Changing a minibinder against a Bradyrhizobium DUF1311 protein

The target is a DUF1311 domain-containing protein from Bradyrhizobium: MLVLGTSAVRAQQSAEFDACMAKAEGVSTKMLDCGKAEIGKWDTRLNTAYQAVLASSKGEAHAQLLGEQRAWLKHHLSETHRLAADPNNGSVAFLDSQAFELKDIADRTLVLEKRAQGSR

The starting minibinder is: PSEAAKKALKEILERSGVKLTPEEEKKLEEILSRYIEKLREAEELDEDTKFRIALEVIDIMFEEPFFEKLLQNKSLKLIRMIIEVVHNIVENE

A model of the two together, with the target as the first chain:
Amino acid sequence: MLVLGTSAVRAQQSAEFDACMAKAEGVSTKMLDCGKAEIGKWDTRLNTAYQAVLASSKGEAHAQLLGEQRAWLKHHLSETHRLAADPNNGSVAFLDSQAFELKDIADRTLVLEKRAQGSR
Amino acid sequence: PSEAAKKALKEILERSGVKLTPEEEKKLEEILSRYIEKLREAEELDEDTKFRIALEVIDIMFEEPFFEKLLQNKSLKLIRMIIEVVHNIVENE
Repeated sequence: MLVLGTSAVRAQQSAEFDACMAKAEGVSTKMLDCGKAEIGKWDTRLNTAYQAVLASSKGEAHAQLLGEQRAWLKHHLSETHRLAADPNNGSVAFLDSQAFELKDIADRTLVLEKRAQGSR
Repeated sequence: PSEAAKKALKEILERSGVKLTPEEEKKLEEILSRYIEKLREAEELDEDTKFRIALEVIDIMFEEPFFEKLLQNKSLKLIRMIIEVVHNIVENE
């Protein structure tokens, strides 16, 4: 990291996503479509980063990486589900769930990309 | 392997574009068949029950040598689509 202490907070939201959200004009189903598209882009980056780290790992490190990703995935799916099913949040539950999903997949992707670059 | 599992497999492959060998397709069909049976055996099929069963099936996928390659690709899109397809088929029966 060139700038110490700086997080990659804004890397999870593209200009395309922002434009999509603005065009949605607060309509929940349109907003969810925007998030779905942005998450799809992160899913592709995640898979690329994961494969890069996997290709450079061996033995115990390889097994640990598999276990870490399995645990991350299960937590990602469980928390996404929990937020979407929250009866106390009504109609905004799906938006809250998607916001978590986007942040969580972006955060994991950036961790793996950094590890793939050898800065671990 | 049920007709529902075959329908699910066809839809998953069409929507995902994932290319599998015949052996890999058979293994996926078997996993989908188990998933469908677990859903049909549930006393009540509320959202939490459906999701708990989905997580159990994901664990089964992680144990299969064939699926390690696909799951190592970390395609959340593929996993979510599998869940959606199977749940829709069972709920529309």

All structures and effects on binding described here are computed predictions, not measurements.

1. Q: What does D48->L + E68->K do to the starting binder, our first template?
A: It ranks far worse and is dropped. Binder D48 hydrogen-bonds to target H81, which leucine's side chain cannot do, and binder E68, whose charge is reversed, rests against target L66. The changed binder cannot be placed reliably, so the cause stays open.

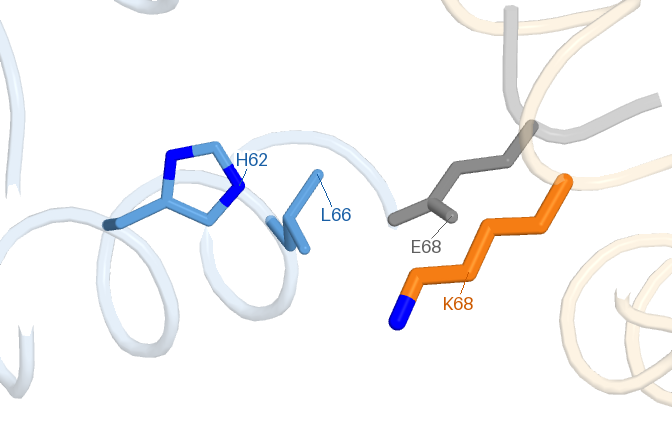
E68->K near target H62 and L66, with the old side chain gray, the new one orange and target residues blue. Dashes in these pictures mark polar contacts in a single prediction; the discussion ignores those that don't recur across predictions.

2. Q: How does E47->T + D48->N + L55->Y, all in helix 3, fare?
A: Predicted affinity is lower, so the template stays. Binder T47 only grazes the target, and N48 loses the bond to target H81. The tyrosine reaches target L77 and H81, but binder F51 leaves target L77 and S78, perhaps displaced by the ring.

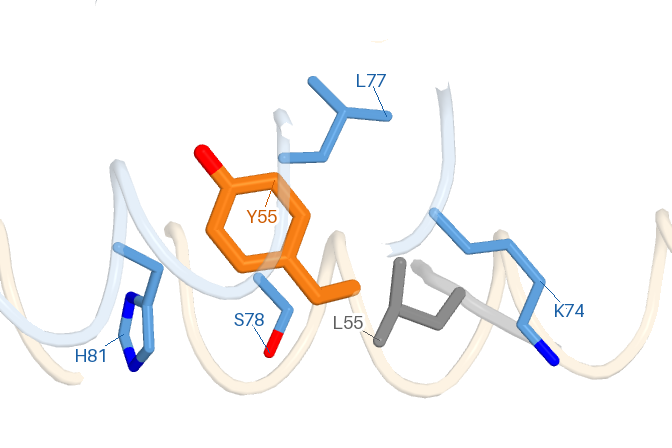
L55->Y near target K74, L77, S78 and H81.

3. Q: What about L71->Q + K74->M, in the loop before helix 5?
A: This ranks better and becomes the template. The new residues only brush the target, Q71 at Y50 and M74 at N47, and the old backbone bond to N47 goes. Binder L76 gains contact with target L77, but the contacts do little to explain the result.

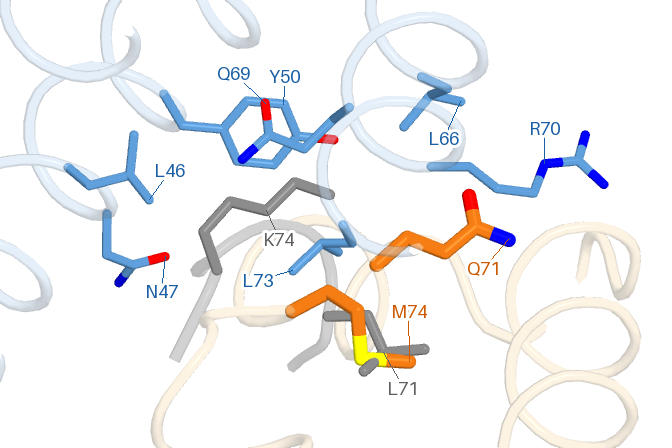
K74->M + L71->Q near target L46, N47, Y50 and L73.

4. Q: Does F62->Y + Q71->F make a difference?
A: The ranking is about the same, and the template stays. Tyrosine lies against target R70 and L73 just as phenylalanine does, while binder F71 only skims target Y50 and Q51.

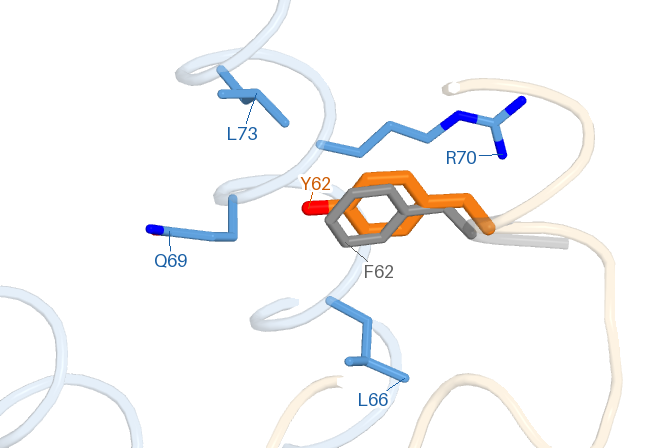
F62->Y near target L66, Q69, R70 and L73.

5. Q: Where does F51->L + L76->I, in helices 3 and 5, leave us?
A: The calculation favors it, and both changes are kept. Leucine retains the ring's contacts with target L77, S78 and H81. Isoleucine keeps the backbone bond to target D43 and trades target L77 for W72 and L73, a greasy surface that may suit its branched shape.

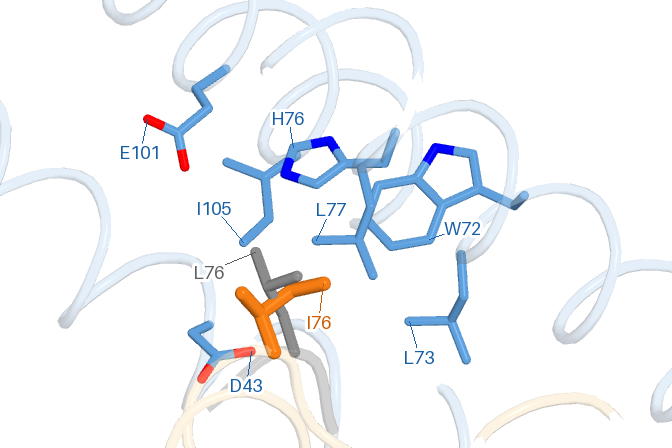
L76->I near target D43, W72, L73, H76 and L77.

6. Q: What follows from K27->L + F67->H + L70->S?
A: Predicted affinity is higher, giving a new template. Binder positions 27 and 70 have no lasting target contact before or after. In helix 4, histidine replaces an unengaged phenylalanine, hydrogen-bonds to target Y50 and nestles among Y50, L54 and L66. A polar ring plausibly suits this site, though the change is not tested alone.

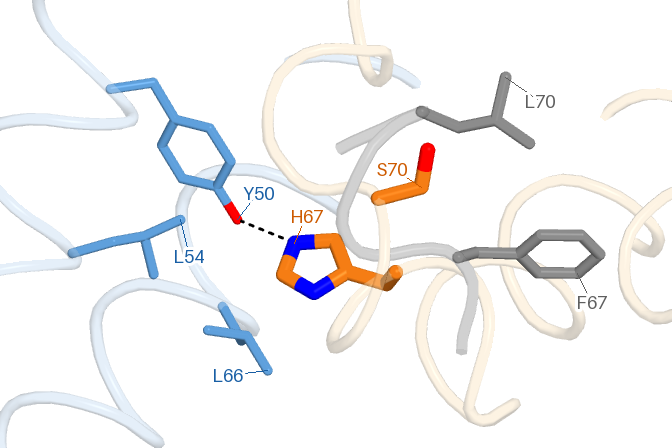
F67->H + L70->S near target Y50, L54 and L66, with the old binder laid onto the new pose.

7. Q: What happens with I58->V + I76->V, each a carbon smaller?
A: Predicted affinity is essentially unchanged, and the isoleucines stay. Binder V58 loses target L77 but holds L73 and K74. Binder V76 keeps the backbone bond to target D43 and touches W72 and L73. Slight trimming seems tolerated.

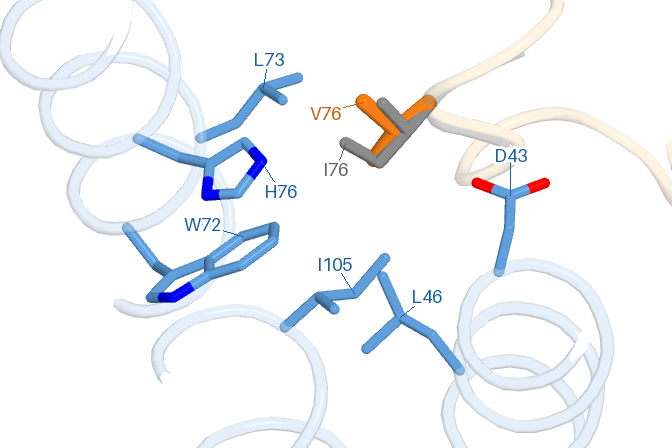
I76->V near target D43, L46, W72 and L73.

8. Q: How does the calculation treat L55->V + S75->P?
A: It strongly disfavors the pair, which is discarded. Valine keeps target K74 but loses L77, and binder E63 loses its salt bridge to target R70. Proline settles against target N47, where serine makes only glancing contact, yet its rigid backbone may distort the loop.

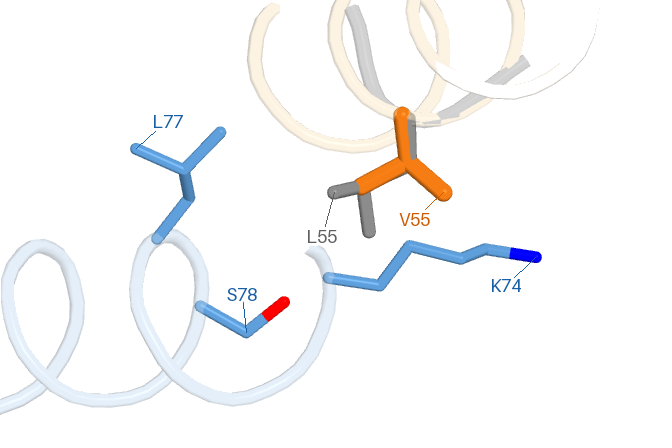
L55->V near target K74, L77 and S78.

9. Q: And D59->E + I83->G, in helices 3 and 5?
A: The design ranks far worse and is set aside. Binder D59 forms salt bridges with target R70 and K74, whereas the longer glutamate keeps only K74. Glycine removes a faint contact with target L77 and may also destabilize its helix.

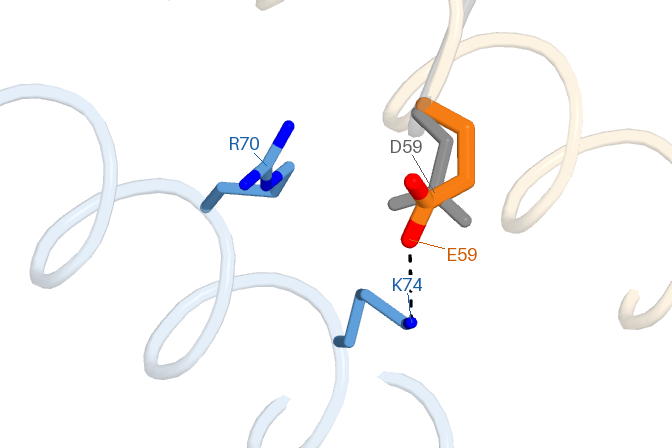
D59->E near target R70 and K74.

10. Q: What comes of Q71->S + I79->A?
A: Predicted affinity is much lower, and the template stands. Binder Q71 lies against target L54, and I79 against target L73. Neither shorter replacement holds a contact, probably leaving nonpolar surface uncovered.

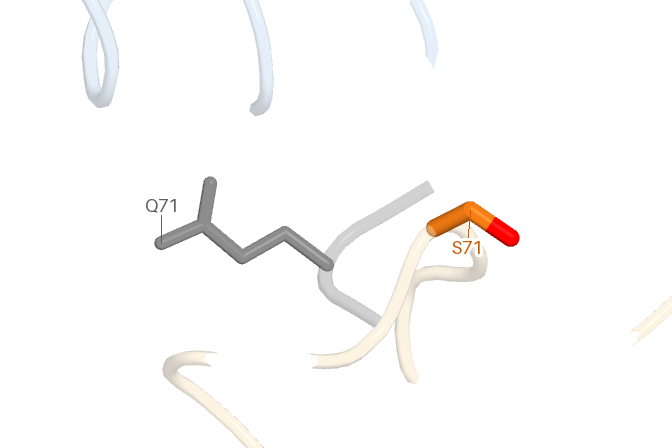
Q71->S, with the old binder laid onto the new pose and no target residue close enough to draw.

11. Q: How does Q71->M + R80->K compare?
A: It ranks worse and is not kept. Methionine retains target L54 and adds a backbone bond to Q51. Lysine preserves the salt bridge to target E101 but hydrogen-bonds to H76 instead of T80. Binder L55 and I58 lose contacts with target L77 and K74 respectively, which may offset the gains.

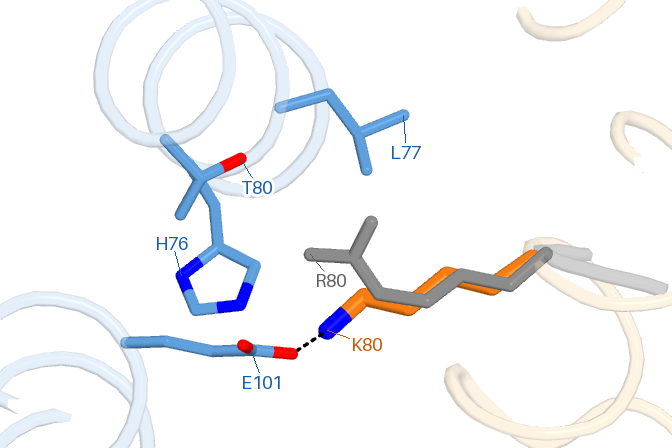
R80->K near target H76, L77, T80 and E101.

12. Q: What is the effect of R52->E + L55->V in helix 3?
A: The design is favored and becomes the template. Binder position 52 has no stable target contact either way, and valine again keeps only target K74. Elsewhere, binder F62 gains target L66, Q71 a backbone bond to target N47, and N73 contact with target Y50, suggesting a shifted fit. Since design 8 shares the valine, its poor ranking likely involves the proline.

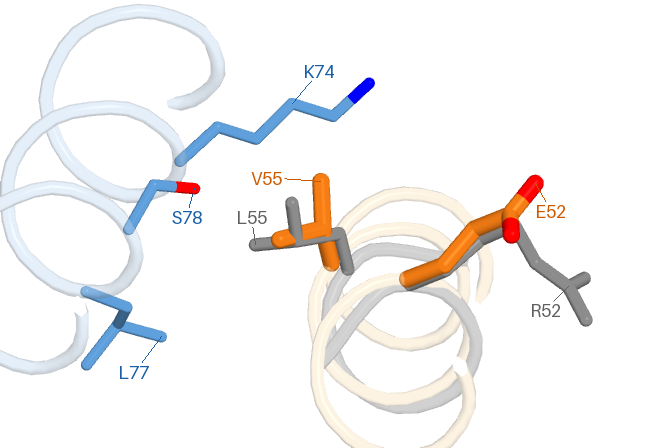
L55->V + R52->E near target K74, L77 and S78.

13. Q: Where does H67->Y + N73->T rank?
A: Far worse, so the template stays. Tyrosine meets target L66 and L73 but gives up histidine's hydrogen bond and packing with Y50. Threonine keeps the bond to target Q51 and also leaves Y50, whose loss is a plausible cause.

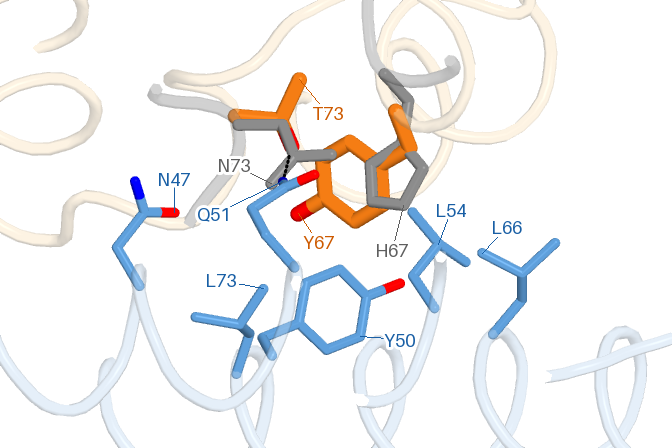
H67->Y + N73->T near target Y50, Q51, L66 and L73.

14. Q: What does Q72->L + I79->F bring?
A: Predicted affinity is lower, and neither change is kept. Binder position 72 still just grazes target N47, and phenylalanine meets target L73 as isoleucine does. These contacts do not explain the drop.

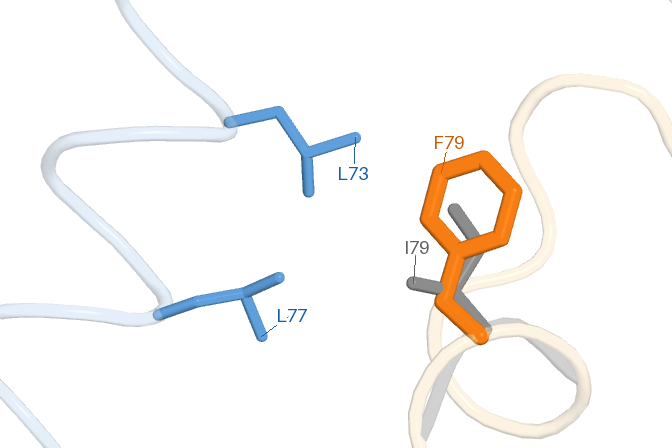
I79->F near target L73 and L77.

15. Q: What if Q71->L + M74->K + I76->L restores those starting residues?
A: The calculation strongly disfavors this, and the template holds. Binder M74 by now sits among target L46, N47, Y50 and Q69, a partly nonpolar site that charged lysine scarcely engages. The backbone bonds from binder 71 and 74 to target N47, and from 76 to target D43, disappear. Binder H67 and N73 also leave target Y50, so the loop seems to work as a unit.

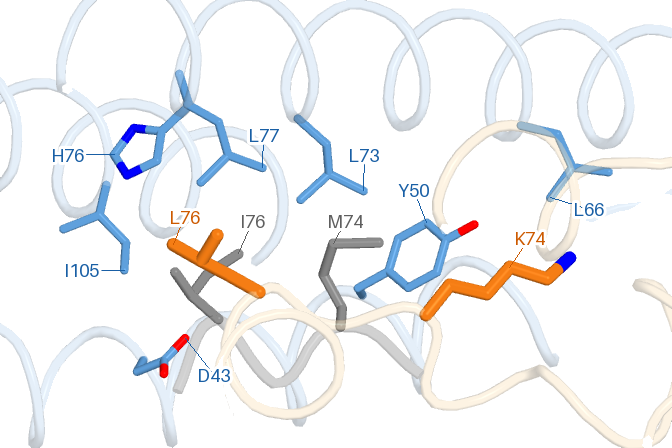
I76->L + M74->K near target D43, Y50, L73 and H76.

16. Q: How is F62->W + S75->N received?
A: It ranks far worse and is dropped. Tryptophan keeps target Q69 and R70 but trades L66 for L73. Asparagine gains a hydrogen bond to target N47, while binder Q71 loses its own, N73 loses target Q51 and M74 loses target L46. Either larger residue may unsettle the loop.

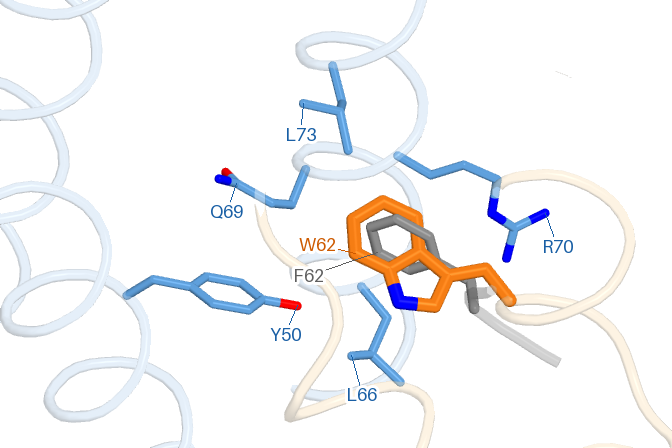
F62->W near target L66, Q69, R70 and L73.

17. Q: What results from I58->L + R80->Q + I83->E?
A: Predicted affinity is much lower, and the template stays. Leucine loses target L77, and glutamate only brushes target H81. Neutral glutamine forfeits arginine's salt bridge to target E101 and its bonds to H76 and T80, probably a major cost. Binder H67 also leaves target Y50.

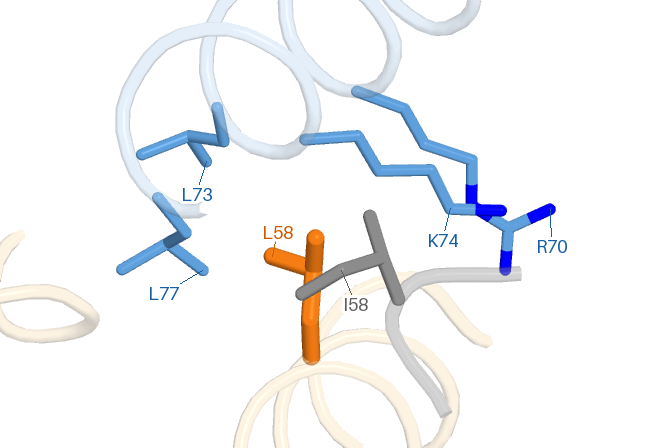
I58->L near target R70, L73, K74 and L77.

The best binder is design 12, which ranks far better than the start and has a confidently predicted interface. It carries K27->L + F51->L + R52->E + L55->V + F67->H + L70->S + L71->Q + K74->M + L76->I: PSEAAKKALKEILERSGVKLTPEEEKLLEEILSRYIEKLREAEELDEDTKLEIAVEVIDIMFEEPFHEKSQQNMSIKLIRMIIEVVHNIVENE

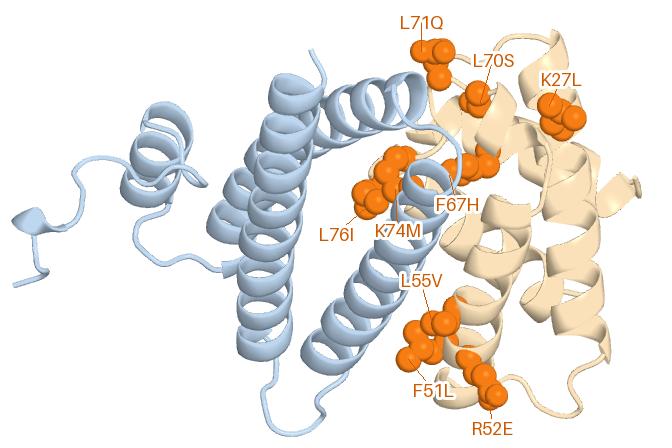
The final complex, with the target pale blue, the binder pale orange and side chains that differ from the start as orange spheres.

What does this target want? The predictions favor nonpolar side chains of moderate size along its helices: binder L51 at target H81, V55 at K74, I58 and I79 at L73, and I76 at L46 and W72. Valine seems acceptable at binder 58 and 76, and phenylalanine or tyrosine at 62, beside target R70. The favored charges are binder D59, facing target R70 and K74, and binder R80, facing target E101. Around target Y50, the predictions favor histidine at binder 67, asparagine at 73 and methionine at 74, with backbone bonds from this loop and the start of helix 5 to target N47 and D43.

They disfavor designs that abandon target Y50, shorten binder 71 and 79 together, or carry tryptophan at 62, proline or asparagine at 75, alanine or phenylalanine at 79, or replacements for D59 or R80. Each of these comes with other changes, so the advice for any single position remains an inference.